Antibody replacements against a DUF6924 domain

The target is a DUF6924 domain-containing protein from Actinomycetes, possibly just one domain of it: MTTLPSSPVLVRTWFGDDDAWAALAEEARTPSEDGFLAHLSLVDDRAFEGMDADALRAKQTAGPIVSFLADETTLTSAEHPVLAVWVLPRADGGFRPFRVLPAHLWSVENNINLANMDWADFTTSTGEDGVFRGF

The starting binder is an antibody Fv: VH: QVQLQQPGAELVKPGASVKLSCKASGYTSKNYVSNWVKQRPGQGLEWIGNINPLSGYTHYNEKFKNKATLTVDTSSSTAYMQLSSLTSDDSAVYYCANTYKYVDYWGQGTLVTVSA VL: DIVMTQAAPSVPVTPGESVSISCRSSKSLPPFPGYSYVYWFLQRPGQSPQLLIYRASTRFSGVPDRFSGSGSGTAFTLRISRVEAEDVGVYYCLQVNSLPVTFGAGTKLELK

This is the structural model for those sequences.
Amino acid sequence: MTTLPSSPVLVRTWFGDDDAWAALAEEARTPSEDGFLAHLSLVDDRAFEGMDADALRAKQTAGPIVSFLADETTLTSAEHPVLAVWVLPRADGGFRPFRVLPAHLWSVENNINLANMDWADFTTSTGEDGVFRGF
Amino acid sequence: QVQLQQPGAELVKPGASVKLSCKASGYTSKNYVSNWVKQRPGQGLEWIGNINPLSGYTHYNEKFKNKATLTVDTSSSTAYMQLSSLTSDDSAVYYCANTYKYVDYWGQGTLVTVSA
Amino acid sequence: DIVMTQAAPSVPVTPGESVSISCRSSKSLPPFPGYSYVYWFLQRPGQSPQLLIYRASTRFSGVPDRFSGSGSGTAFTLRISRVEAEDVGVYYCLQVNSLPVTFGAGTKLELK
């Protein structure tokens, strides 16, 4: 049985471009100008190919509040819009995922996992294309 | 009305462990994290760690990583902190505080006295 | 760790005066694209801390409007206009922008 870390994750789910993943991984490890960084375990394992948000939630039932997927949309788009997934179990069925640029992963991960902000603070701040590019 | 109930005091011997409780009532949802804070007599506040009451996910101040263990019982809305290998340096008031964005409620604190 | 420094350990005040309490962070806290998660608490003698100001400048529900917070970057201020006797106690700042959560050492407001 393949398991994920109990920490916040960025899981690679599409394996069509290794250079795109390497670029994203470098972006995800780069702190912001003020030194803030998302605390992510980067997962590059073909066992998770095609994993969607529901599958991620099923594997992180006792972990963080938010984790992330790098899917085909992420890795074939120039901006690398990463999918943010609310993984904490909810009685109301959970929240709809949204896209976030790598430069802003720290803001989503830090503020959600510390309970500084909620999901709506980010989803009401996305562009018309549904991508969060900062406040 | 939101309330956090903590026992008032615990007297314990050096080398023992103690498990402190923080029972929440009056919440309509569990969108908060439970924080634990230490205050030695006449001194300031020191953050120990927090726990998400739904998932049990924890963050610890590195200083307390080997001293404190945070747990929750979601059926009773109670957070717990176990302090191990007690010494006189552990004598303090221990607060629980539940936070979510701009909502912040504190318990009245538990005075732990470690006495030979 | 982000150090929160309250340089003044105490501030004497006469009722009716206005006073400011300062807090500085060792790292610039982002005013953009997020918030500076700086909180101000009052701890009266024998009581648990109570929240006054969150996100540097927003008053918590039920807190009198004579309390206000301001600041950005590394410098944050709690202002109390027309101090009342019930305002005595120790004022703490803290940050929740980065783990671990850290508190200032406190500033005691004392009546002259």

The site combines loop residues F36, G63, P64, A115 to D118 and F135 with helical residues W106, N113, L114 and D121. Binder residues always carry VH or VL, and unprefixed residues belong to the target. Numbering runs sequentially along each chain, not by an antibody scheme. Every structure and outcome here is computed, and none comes from a measurement.

VL P33, in CDR-L1, rests against F135. What does VL P33->F do?

Prediction: Computed binding goes down, and the starting design remains the running best. The mutant cannot be placed reliably, so contacts do not explain the loss.

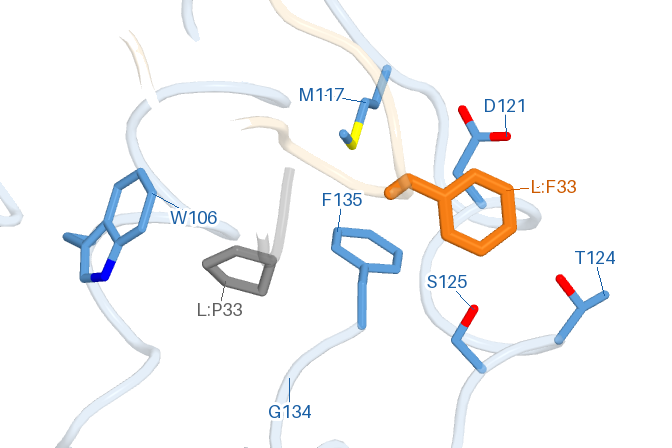
VL P33->F overlaid on the earlier pose near M117, D121 and F135, with the old side chain gray, the new one orange and target residues blue. Dashes in these pictures mark polar contacts in a single prediction; the description keeps to bonds found in a majority of the models.

VL K27 only grazes D34 and G35. How does VL K27->Y fare?

Prediction: The replacement is predicted to be harmful and is dropped. The modelled complex is too uncertain to show why, though losing a positive charge near acidic D34 may contribute.

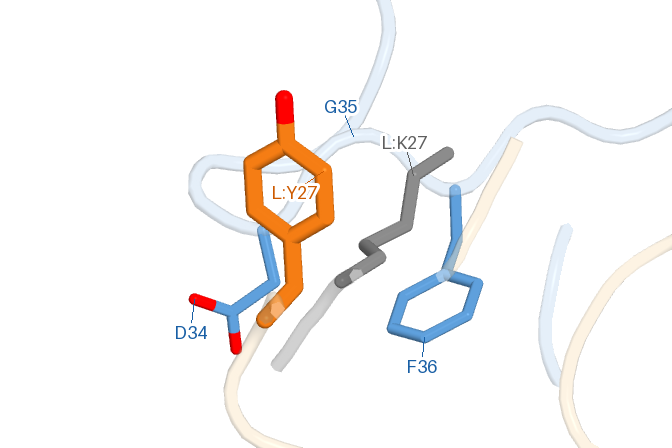
VL K27->Y beside D34, G35 and F36.

VH S55, in CDR-H2, hydrogen-bonds to the backbone of G63. What follows from VH S55->L?

Prediction: Predicted binding is reduced, so serine stays. No dependable pose emerges, but a leucine side chain cannot form that hydrogen bond, which is a plausible cost.

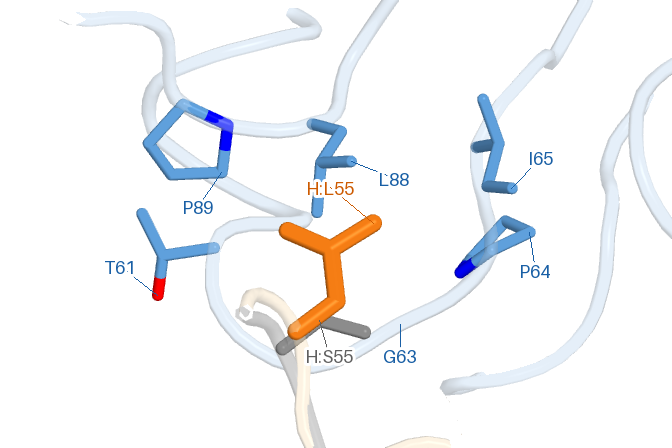
VH S55->L overlaid on the earlier pose near G63, P64 and L88.

VL P30 lies against the rings of F36 and W106. What happens with VL P30->Y?

Prediction: Computed binding goes down, and proline is kept. The tyrosine's contacts are unresolved. Proline's compact ring may fit here better, or its restricted backbone may help shape the loop.

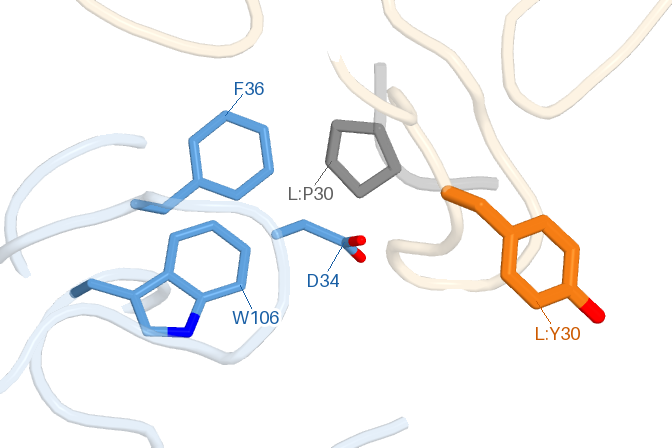
VL P30->Y with D34, F36 and W106.

VL F32 has no lasting contact with the target. What is the effect of VL F32->L?

Prediction: Computed binding goes up, and this mutant becomes the running best. Leucine just brushes F135, while VL K27 gains contact with F36. So light a touch suggests an indirect benefit, perhaps in how CDR-L1 settles.

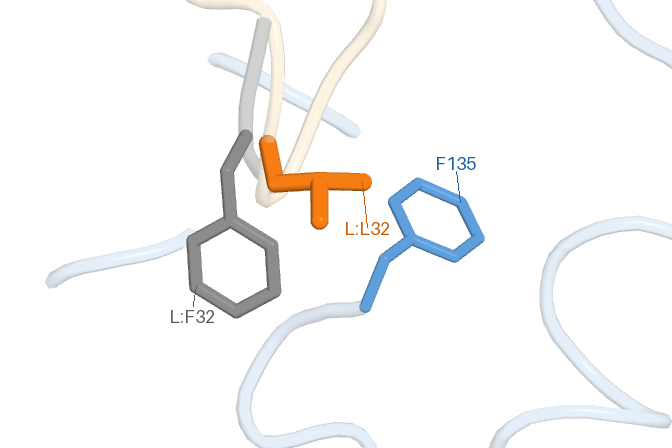
VL F32->L near F135.

VL S98, in CDR-L3, sits against F36. How does VL S98->N compare with the running best?

Prediction: Predicted binding is sharply reduced, and serine remains. With no trustworthy placement of the mutant, the cause is unknown.

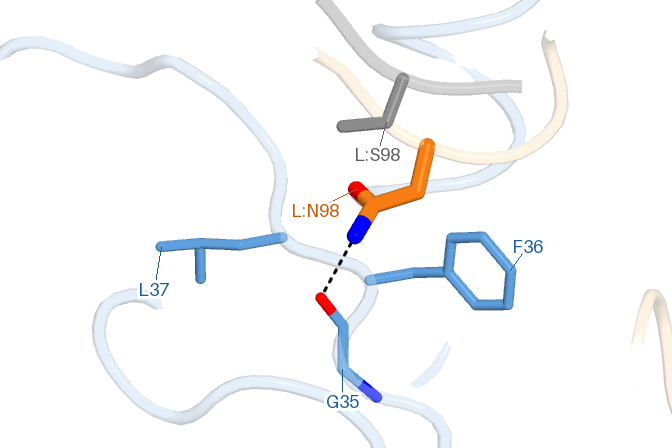
VL S98->N beside G35, F36 and L37.

VH S55 touches A62 and bonds to the G63 backbone, VH Y57 covers S7, P8, G63 and P64, and VL L29 skims F36. What do VH S55->H, VH Y57->L and VL L29->Y do together?

Prediction: The combination is predicted to be very harmful and is discarded. Its binding geometry is uncertain. Losing both the serine hydroxyl and the broad tyrosine ring could loosen the hold around G63, but no single replacement can be blamed.

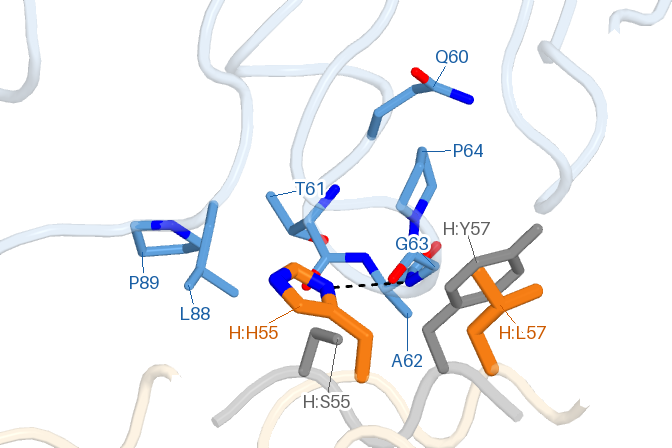
VH S55->H and VH Y57->L near A62, G63, P64 and L88.

In the running best, VH Y100 lightly touches A115 and D118, VL P33 meets F135, and VL Y37 lies against N116 and M117. What comes of combining VH Y100->K, VL P33->K and VL Y37->F?

Prediction: Predicted binding is essentially unchanged, and none of them is carried forward. VL K33 touches F135 and forms a salt bridge with D121, VL F37 keeps the tyrosine's partners, and VH K100 makes no consistent contact. VL P30 gains D34 and VL L32 gains W106, while VL K27 leaves F36. Gains and losses may cancel.

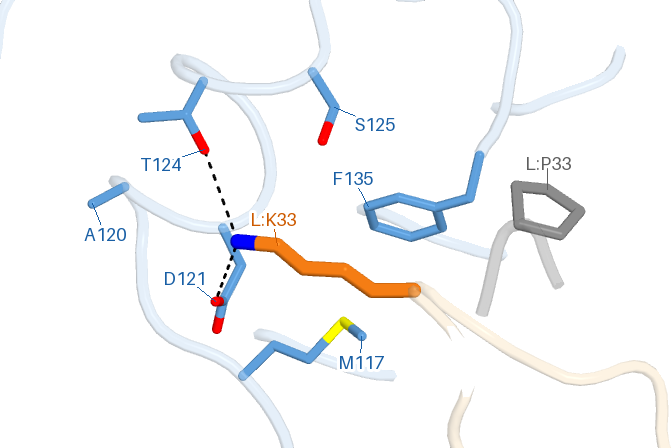
VL P33->K near M117, D121 and F135, with the old binder overlaid on the new pose.

VL P33 therefore still rests on F135. What does VL P33->K do alone?

Prediction: Computed binding goes down, leaving the running best as it is. There is no reliable pose to interpret, but a lysine within reach of D121 is apparently not enough.

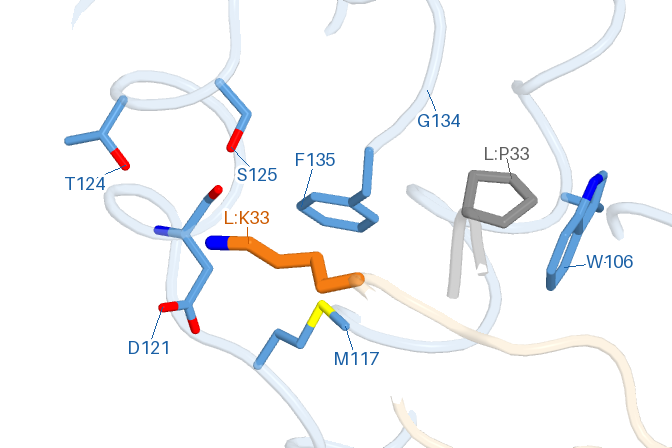
VL P33->K overlaid on the earlier pose near M117, D121 and F135.

VH T99 contacts A115, VL P33 contacts F135, and VL N97 contacts F36. What is the joint effect of VH T99->H, VL P33->K and VL N97->L?

Prediction: Predicted binding is improved, and all three enter the running best. VH H99 keeps A115 and adds a hydrogen bond to N116. VL K33 lies along M117 and F135 and pairs with the charge of D121, while VL L97 reaches both F36 and W106. Elsewhere, VH H59 gains N113, VL P30 gains D34, and VL K27 loses F36. Histidine's polar ring plausibly suits the N116 amide, as leucine suits the aromatic patch. Since the lysine alone is predicted to be harmful, the gain seems to need one or both of its companions.

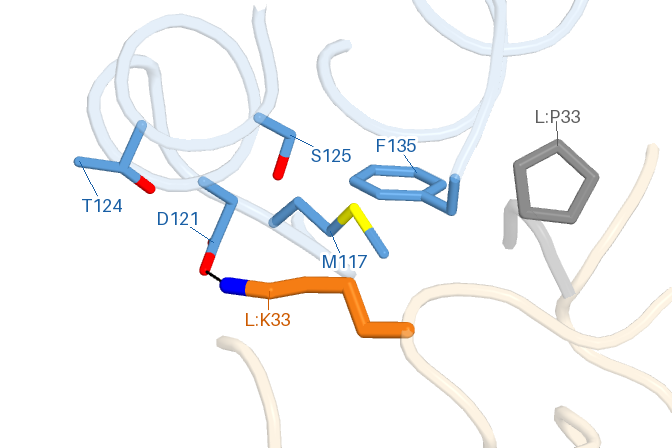
VL P33->K beside M117, D121 and F135, with the old binder superimposed on the new pose.

VH Y57 spreads across S7, P8, G63 and P64. How does VH Y57->V fare?

Prediction: The replacement is predicted to be harmful, so tyrosine stays. Valine keeps G63 and P64 but loses S7 and P8, probably because it is too short to span both target loops.

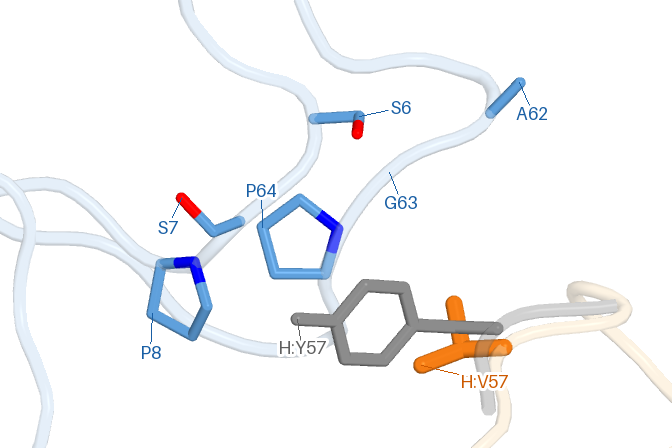
VH Y57->V with S7, P8, G63 and P64.

VL L99 leans on L114. What happens with VL L99->V?

Prediction: This replacement is predicted to be helpful and joins the running best. Valine still meets L114, VH H59 now reaches it too, and VL L97 gains a backbone hydrogen bond to N110. VH Y57 gives up S7, and VL L97 gives up W106. The shorter hydrophobic side chain may let its neighbours settle closer to the target helix.

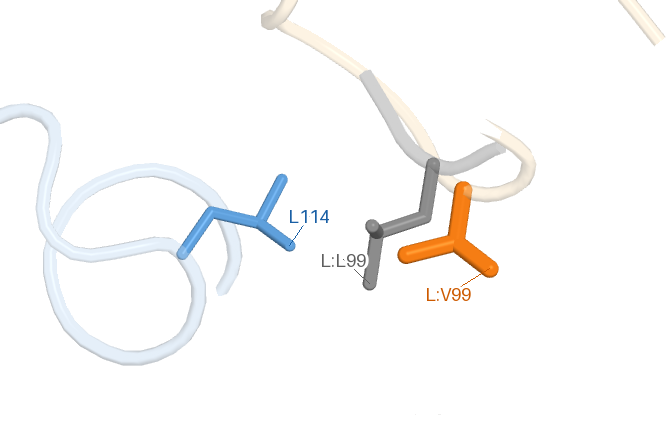
VL L99->V beside L114.

VL K33 touches D121 and F135, forming a salt bridge with the former. What follows from VL K33->L?

Prediction: Computed binding stays about level, and lysine is retained. Leucine contacts M117, D121 and F135, and VH K101 gains M117. Nonpolar packing may make up for the salt bridge, or the bridge may contribute little.

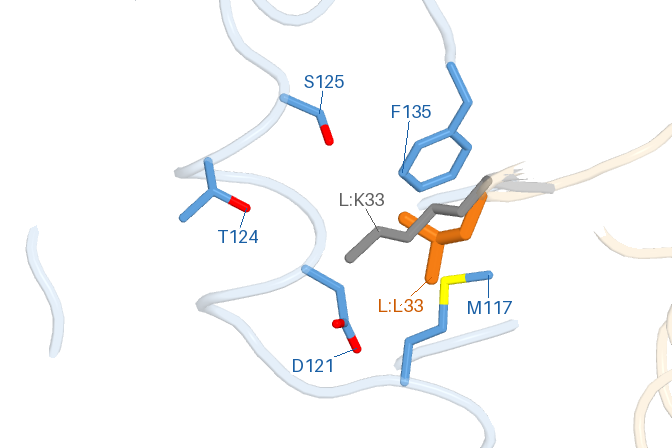
VL K33->L among M117, D121 and F135.

VL Y37 now rests on M117. What does VL Y37->F do on its own?

Prediction: It is predicted to be harmless but no advance, so tyrosine remains. Phenylalanine touches N116 and M117, VL R55 hydrogen-bonds to the N116 backbone, and VL K27 gains D34 and F36, while the bond from VL L97 to N110 disappears. The hydroxyl seems dispensable when the ring is kept.

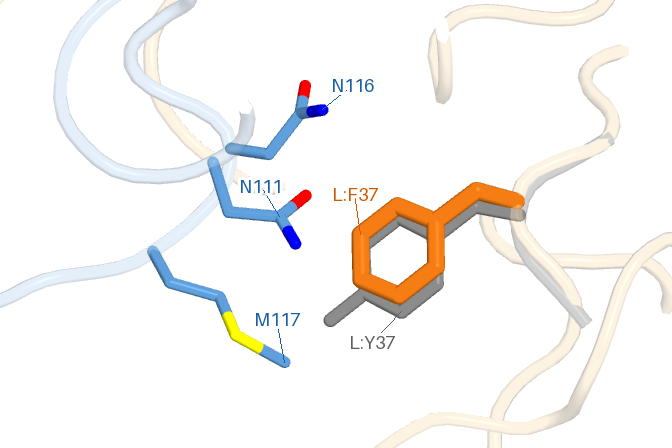
VL Y37->F near N111, N116 and M117.

VL S98 still sits against F36. What is the effect of VL S98->E?

Prediction: Predicted binding is about unchanged, and serine stays. Glutamate keeps F36, VL K27 also reaches it, and VH N31 gains W86. Size alone is thus unlikely to explain the asparagine result, although that mutant has a different background.

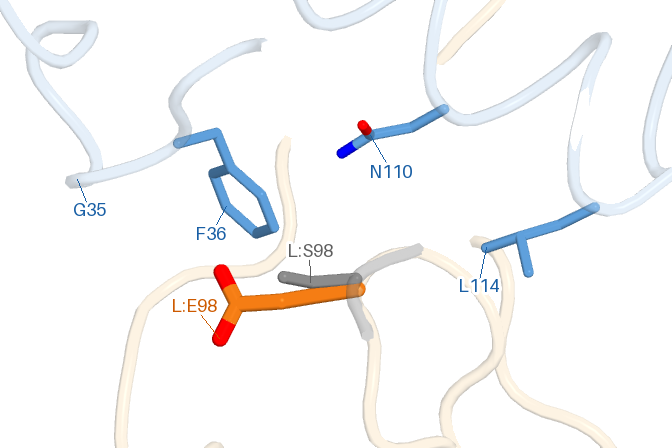
VL S98->E with G35, F36, N110 and L114.

VH N52 lies against I65. How does VH N52->D compare?

Prediction: Computed binding goes down, and asparagine is kept. Aspartate still touches I65, so the contacts alone give no explanation. The shapes are similar, which suggests a cost for placing a negative charge against a hydrophobic side chain.

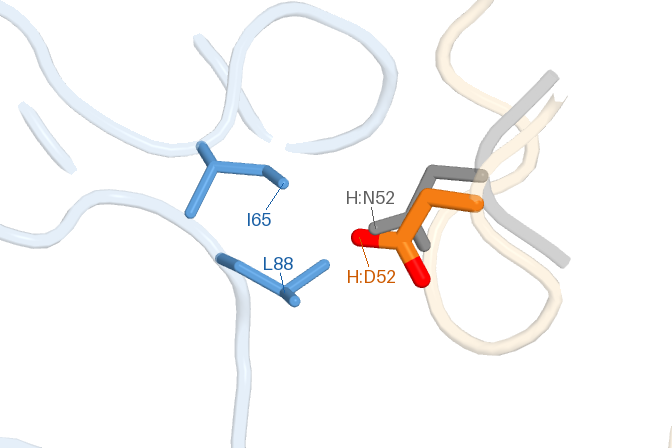
VH N52->D beside I65 and L88.

The overall best carries VH T99->H, VL F32->L, VL P33->K, VL N97->L and VL L99->V. Its predicted binding is greatly improved over the start, and its interface is modelled with confidence.

Its sequence is: VH: QVQLQQPGAELVKPGASVKLSCKASGYTSKNYVSNWVKQRPGQGLEWIGNINPLSGYTHYNEKFKNKATLTVDTSSSTAYMQLSSLTSDDSAVYYCANHYKYVDYWGQGTLVTVSA VL: DIVMTQAAPSVPVTPGESVSISCRSSKSLPPLKGYSYVYWFLQRPGQSPQLLIYRASTRFSGVPDRFSGSGSGTAFTLRISRVEAEDVGVYYCLQVLSVPVTFGAGTKLELK

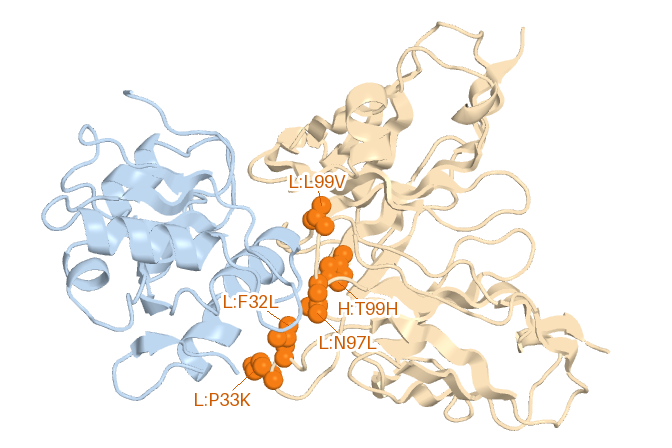
The whole final complex, with the target pale blue, the binder pale orange and side chains that differ from the start as orange spheres.

The predictions favor a binder that meets A115 to D121 with polar groups. VH H99 and the backbone of VL V96 hydrogen-bond to N116, VH Y100 bonds to D118, and VH K101, never replaced here, bonds to the A115 backbone and forms salt bridges with D118 and D121.

Around these, they favor modest nonpolar side chains: VL P30 and VL L97 at F36, VL L32 at M117 and F135, and VL V99 at L114. Support for VH H99 and VL L97 comes only from their combination with VL K33. In that setting, VL position 33 accepts lysine or leucine, VL 37 tyrosine or phenylalanine, and VL 98 serine or glutamate. In CDR-H2, the preference is for neutral VH N52 against I65, small hydrogen-bonding VH S55 at G63, and the broad ring of VH Y57 across P8 and P64.

In the backgrounds tried, the predictions argue against aromatic residues at VL 27, 30, 32 and 33, lysine introduced alone at VL 33, asparagine at VL 98, aspartate at VH 52, leucine at VH 55 and valine at VH 57.